# Side-chain swaps in a minibinder against a DUF6876 protein

An aspartate stands out at this site, a negative charge on a helix otherwise rich in tyrosine, tryptophan and leucine. It belongs to the target, a DUF6876 domain-containing protein from Crenothrix polyspora. Nothing here was made or tested, so all structures and outcomes are computed predictions.

Target sequence: MTTELTTAILSTPQGAGSNPALDDDEKQPRRLTSEQLTHELRQYTGSENWYRHGLNRKMHYTDGIKFFAENGGEQGAYWLLDLIATDTWQLLKKEAFLMVSITVKDNKADCVVDDGNGRVIKTSHITYTDLQAGIWKFYLTGDILLLPGEY

Starting 90-residue binder: SERRREMEREAERLGAIIIERWIRLLEAAAPKHEESYIEQLRELIRPFVRLVADQNGFESFSFELEYEASLEGGRRRFRIELKVTLTEAQ

Predicted starting complex, target first:
């Protein structure tokens, strides 16, 4: 007998509930899955707006990056934009183009920055993130952070 | 100078935004990863403070992250404070 699979997807990891009968409070929209986030990011093939980064006013980012920052993880992924705007951005002093690749698995991530041609410039490890599992890629060039599809 | 102190306060204010995001992640993380998490926060704050110092003409910088973890009703809570010190060129 084949059973429906839909209910298992919405099981939250059970932390201690904040209320009695907390199950009634879990009607909020769930964050995007890895597949949904990937799909949405593919829709960005150009950008109408350029947003200035709050911690580094010389760096801007696109509509697609904004969407990623708002929808990455449970609390957003602006922390990653912050890291890129402060640490990765410095590499533009010596590089014309940077590709940032974040590989997320089991709430851990490895970040690789290369020149867009396979020459690795910097690597780092992120010991905890709630960013969706998968490989997330960004371009940083001309002081603009953008999705590959927006390039 | 007044400019230096104003910039230190500005850096601390902006850094508090980073910290607020981080506290939510810390509260969700397994306790065994707490120390690594705090170190990861330091590694995020360091390039930010460096950027502030560089863009505003300060010779060097330092910062402190003071954190306290507590247990309230079986839940971990964190208080994290950032203090920034900027040093002018001689």
């Amino acid at each position: 007998m084949t059973t429906e699979l839909t209910t298992a997807i919405l099981s939250t990891p059970q932390g201690a509930g904040s209320n009695p009968a907390l199950d009634d409070d879990e009607k909020q929209p769930r964050r995007l899955t890895s597949e949904q986030l990937t799909h949405e990011l593919r829709q960005y093939t150009g950008s109408e707006n350029w947003y200035r980064h709050g911690l580094n006013r010389k760096m801007h980012y696109t509509d697609g990056i904004k969407f990623f920052a708002e929808n990455g993880g449970e609390q957003g992924a602006y922390w990653l934009l912050d890291l890129i705007a402060t640490d990765t951005w410095q590499l533009l002093k010596k590089e014309a183009f940077l590709m940032v690749s974040i590989t997320v698995k089991d709430n851990k991530a490895d970040c690789v920055v290369d020149d867009g041609n396979g020459r690795v410039i910097k690597t780092s490890h992120i010991t905890y993130t709630d960013l969706q599992a998968g490989i997330w890629k960004f371009y940083l060039t001309g002081d603009i952070l953008l999705l590959p599809g927006e390039y | 100078s007044e400019r230096r102190r104003e910039m230190e306060r500005e850096a601390e204010r902006l850094g508090a935004i980073i910290i607020e995001r981080w506290i939510r992640l810390l509260e969700a993380a397994a306790p065994k990863h707490e120390e690594s998490y705090i170190e990861q926060l330091r590694e995020l704050i360091r390039p930010f403070v460096r950027l502030v110092a560089d863009q505003n003409g300060f010779e060097s910088f330092s910062f402190e992250l003071e954190y306290e973890a507590s247990l309230e009703g079986g839940r971990r809570r964190f208080r994290i404070e950032l203090k920034v010190t900027l040093t002018e060129a001689q």

Two binder helices formed the starting interface. Helix 1 met target L55, Q75, Y78, D82 and Y128, while helix 2 ran from the target's Y128 past L83 and T86 to N56 and W89. Every swap below is in the binder, and each variant was built on and compared with the current lead.

## L14F and L51M

L14F with L51M was predicted to impair binding, so the starting design stayed. On helix 1, F14 touched target L55 as leucine had. On helix 2, M51 kept target N56 but traded W89 for T86. The pose moved, and binder F48 lost target L55 while I17 picked it up. Either swap could have been responsible.

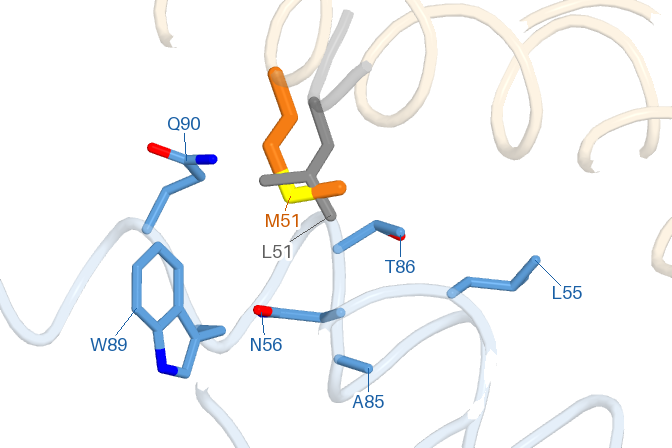
L51M near target N56, T86 and W89, with the old side chain gray, the new one orange and target residues blue. Each close-up shows one of several predicted models, with close polar atoms joined by dashes; the description keeps to bonds found in a majority of the models.

## S70E

The predicted consequence of S70E was essentially unchanged binding, and it was not kept. Neither serine nor glutamate at this strand position made steady target contact, so the added charge had no evident partner.

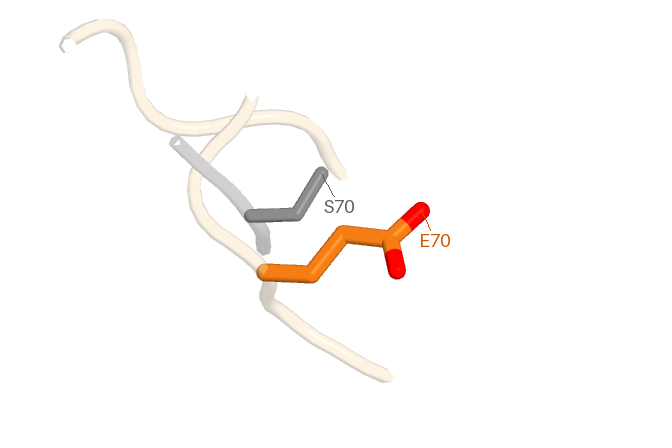
S70E, with no target residue close enough to draw.

## L25M and Q40A

L25M plus Q40A left modelled binding about as it was, and the lead stood. On helix 1, position 25 moved from target Y128 to Q75 and W79, while binder H33 took up Y128. On helix 2, alanine gave up glutamine's contact with target I126 and its hydrogen bonds to T127. Gains and losses may have cancelled.

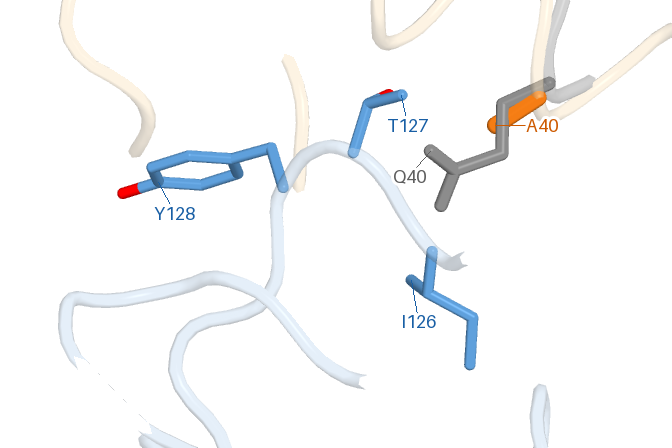
Q40A beside target I126, T127 and Y128.

## L51F and Q55E

I'd call L51F with Q55E a predicted winner, and it became the current lead. On helix 2, F51 lay against target N56 and T86, where leucine had met N56 and W89. Q55 had only grazed target K58, but E55 formed a salt bridge with it. Binder R50 also paired with target D87. Complementary charge is an attractive explanation, though neither swap was tested alone.

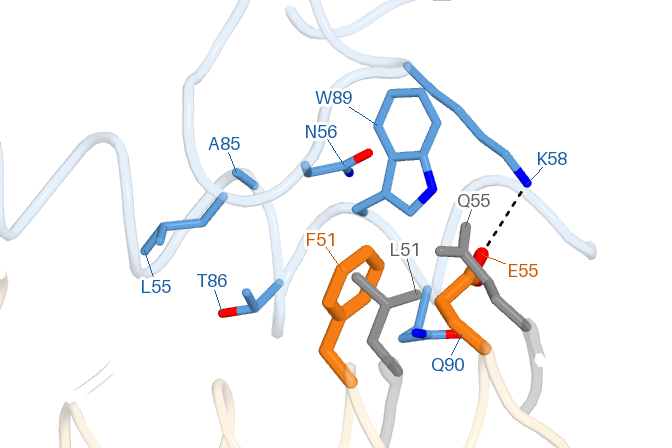
L51F and Q55E near target N56, K58, T86 and W89.

## E10G

Computed against the current lead, E10G came out strongly negative for binding and was dropped. Neither residue steadily touched the target, yet the pose shifted: binder I18 lost target L55, and binder K83 and V84 met the target's N-terminus. Glycine may have destabilized helix 1.

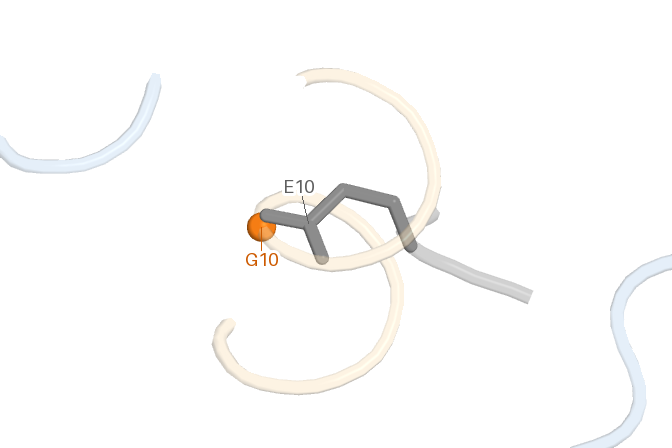
E10G, with the old binder laid onto the new pose and no target residue near enough to draw.

## R21W

R21W sent predicted affinity sharply down and was discarded. From helix 1, arginine had formed a salt bridge with target D82. With tryptophan, the complex could not be placed reliably. A bulky neutral ring cannot replace that charge pairing, which probably contributed.

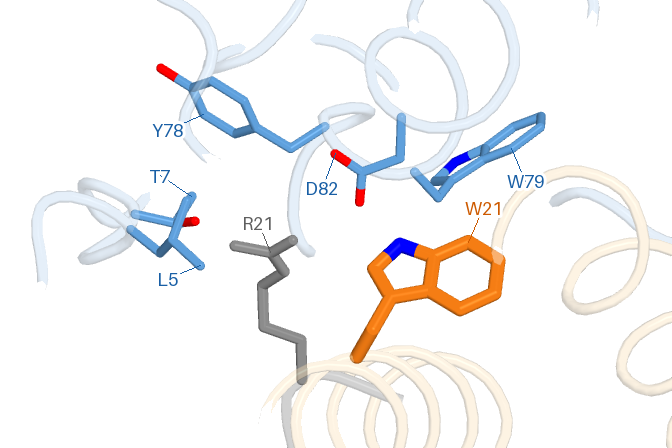
R21W laid onto the earlier pose, near target Y78, W79 and D82.

## I18Q and W22Y

I18Q with W22Y improved predicted binding, and both were carried forward. On helix 1, Q18 kept isoleucine's contact with target L55 and also reached D82. Y22 stayed against target W79, and its hydroxyl allowed a new hydrogen bond to the target's Y128 backbone. The pose shifted and the R50 salt bridge disappeared. Both swaps added polarity, which may suit this mixed surface.

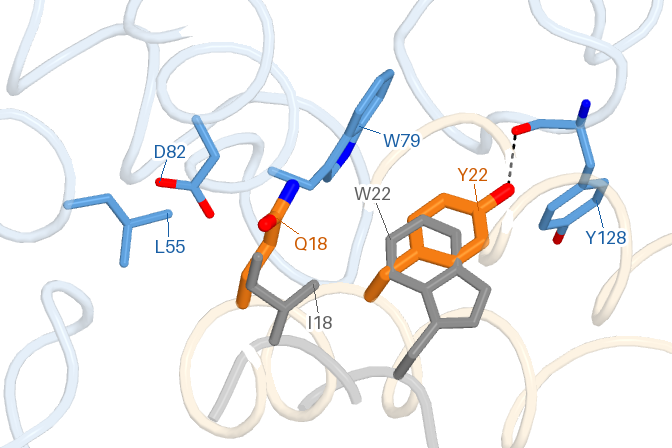
I18Q and W22Y with target L55, W79, D82 and Y128.

## L25Y and S36A

The modelled consequence of L25Y with S36A was much weaker binding, so neither stayed. Y25 hydrogen-bonded to target D130 but lost leucine's contact with Y128. On helix 2, A36 only brushed the target loop, much like serine. In the shifted pose, binder Q40 lost its hydrogen bonds to target T127, perhaps costing more than the new bond repaid.

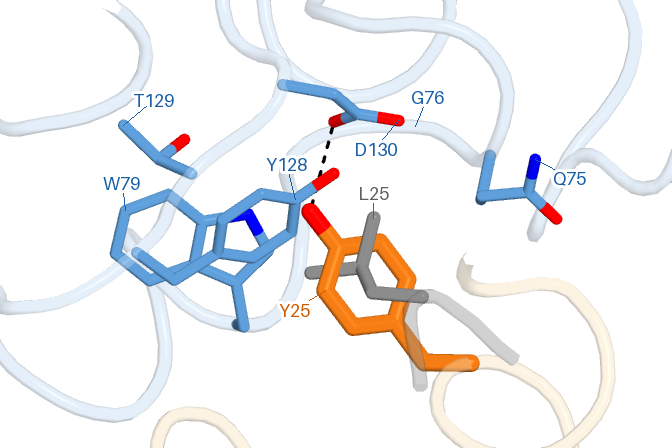
L25Y among target Q75, W79, Y128 and D130.

## P47Y

P47Y strengthened predicted binding and gave a new lead. Tyrosine touched target L83 and D87 just as proline had, so the partners alone don't explain the gain. The pose adjusted, and binder H33 regained target Y128. Removing proline may have relaxed helix 2, and the larger side chain may have covered L83 better.

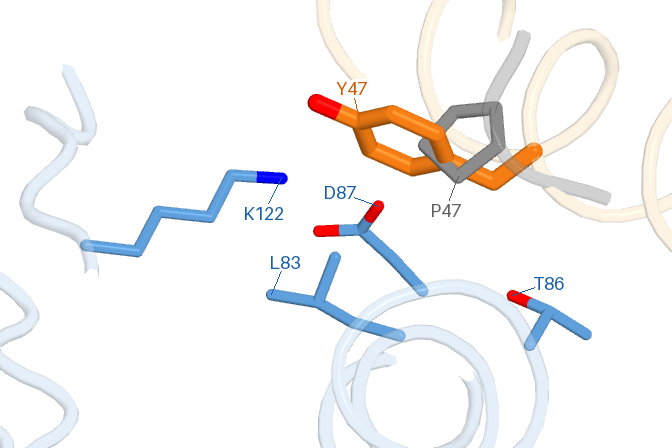
P47Y near target L83, T86 and D87.

## L14Y and F48K

I'd call L14Y with F48K a heavy loser for predicted binding, and the lead stood. L14 had by now only skimmed target G54 and L55, whereas F48 on helix 2 rested against L55 and T86. The variant yielded no trustworthy pose. I suspect the charge placed against a hydrophobic patch, but L14Y cannot be cleared.

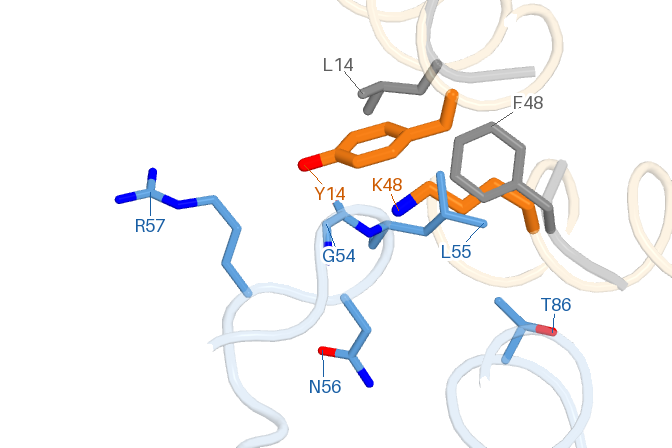
F48K and L14Y laid onto the earlier pose, near target G54, L55 and T86.

## S36N and D54Y

Against the current lead, S36N with D54Y was computed to be far worse and was rejected. On helix 2, S36 had been hydrogen-bonding to target T127, while D54 had no steady partner. No dependable complex emerged. Asparagine might fit poorly where serine did, but the cause remained unresolved.

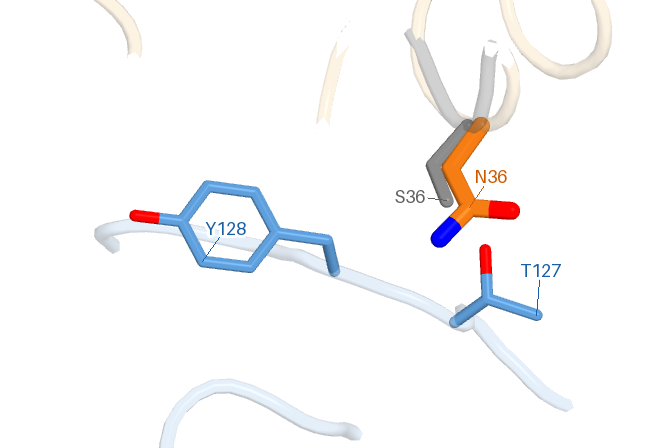
S36N laid onto the earlier pose, beside target T127 and Y128.

## L25M and L44A

L25M with L44A raised predicted affinity and took over as the lead. M25 reached target Q75 and W79, where leucine had lately touched only Q75. On helix 2, A44 gave up target W79 and barely met L83. The pose shifted, bringing binder R24 to target Q75 and S36 into a hydrogen bond with the Y128 backbone. Alanine may have made room for this, but L25M's earlier tie involved a different partner swap and background, so credit stays shared.

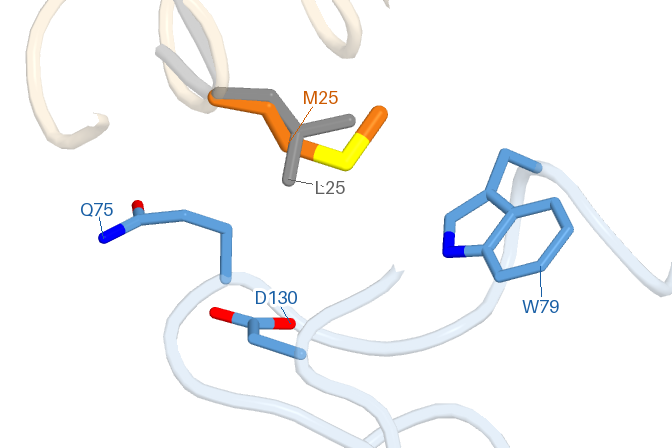
L25M with target Q75, W79 and D130.

## R21I and Y47R

R21I with Y47R was predicted to impair binding severely and was dropped. I21 lost the salt bridge to target D82 and scarcely touched Y78. R47 still contacted target L83 and D87, but formed no salt bridge. Together with R21W, this suggested that arginine mattered at 21, although Y47R may also have hurt.

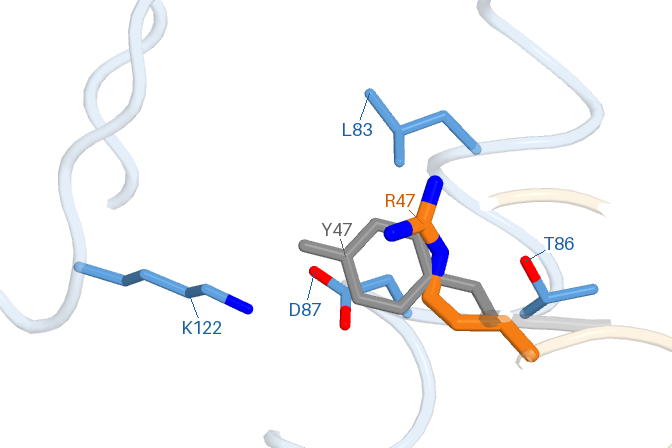
Y47R near target L83, D87 and K122.

## Y37S and F48A

The predicted consequence of Y37S with F48A was greatly weakened binding, so the lead held. Both swaps removed rings from helix 2. S37 still touched target Y128, but A48 lost L55 and hardly reached T86. The pose moved, and binder S36 lost its hydrogen bonds. Reduced hydrophobic burial at either position could explain this.

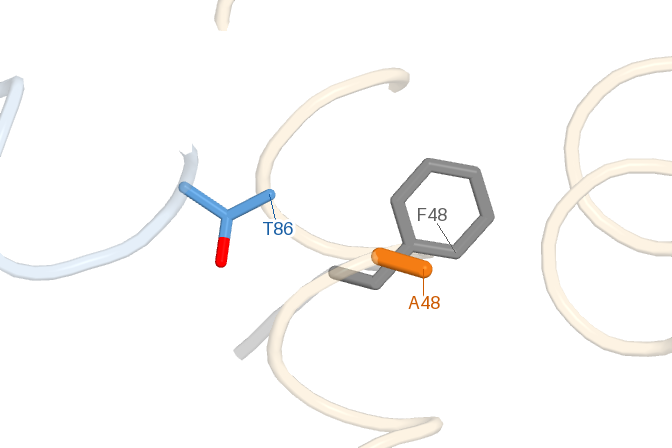
F48A near target T86, with the old binder laid onto the new pose.

## R24K and Y47L

R24K with Y47L left modelled binding roughly level and was not kept. On helix 1, lysine touched target Q75 as arginine had. L47 kept target D87 but lost L83. Binder R50 regained its salt bridge with D87 while approaching the like-charged target K122. Tyrosine at 47 therefore seemed replaceable, at least in this pairing.

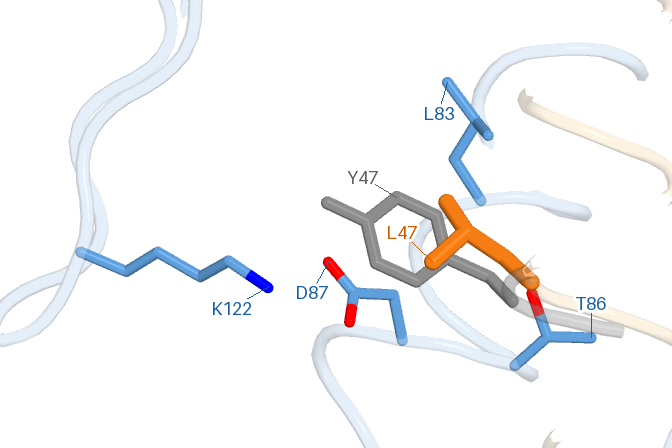
Y47L near target L83, D87 and K122.

## What the predictions favor

The best design carried I18Q, W22Y, L25M, L44A, P47Y, L51F and Q55E. Its predicted binding was far better than the start's, with a confidently modelled interface.

Final sequence: SERRREMEREAERLGAIQIERYIRMLEAAAPKHEESYIEQLREAIRYFVRFVADENGFESFSFELEYEASLEGGRRRFRIELKVTLTEAQ

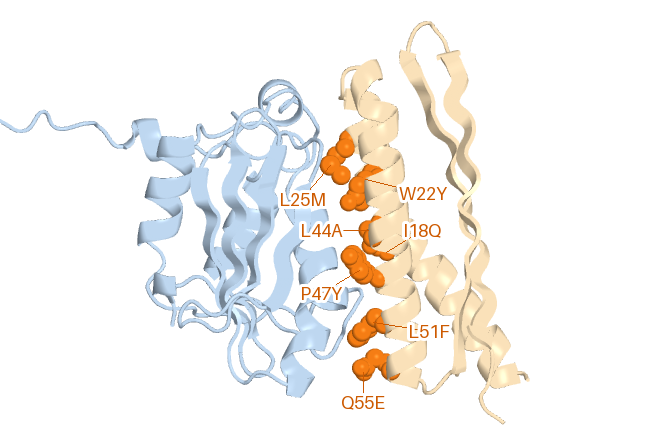
The final complex, with the target pale blue, the binder pale orange and changed side chains as orange spheres.

On helix 1, the predictions favored arginine at 21, pairing with target D82 and resting on Y78. Around it, the best design used Q18 against target L55, and Y22 and M25 against W79.

On helix 2, they favored an aromatic run: Y47 over target L83 and D87, F48 on L55 and T86, and F51 on N56, T86 and W89, followed by acidic E55 facing K58. A small residue fitted at 44. At the target's T127–Y128 loop, binder S36 and Q40 supplied hydrogen bonds while H33 and Y37 supplied rings.

The clearest things to avoid were tryptophan at 21, and glycine at 10 or proline at 47 within the helices. Isoleucine at 21, lysine or alanine at 48, replacing S36 and tyrosine at 25 also looked unfavorable, though that evidence came only from paired swaps.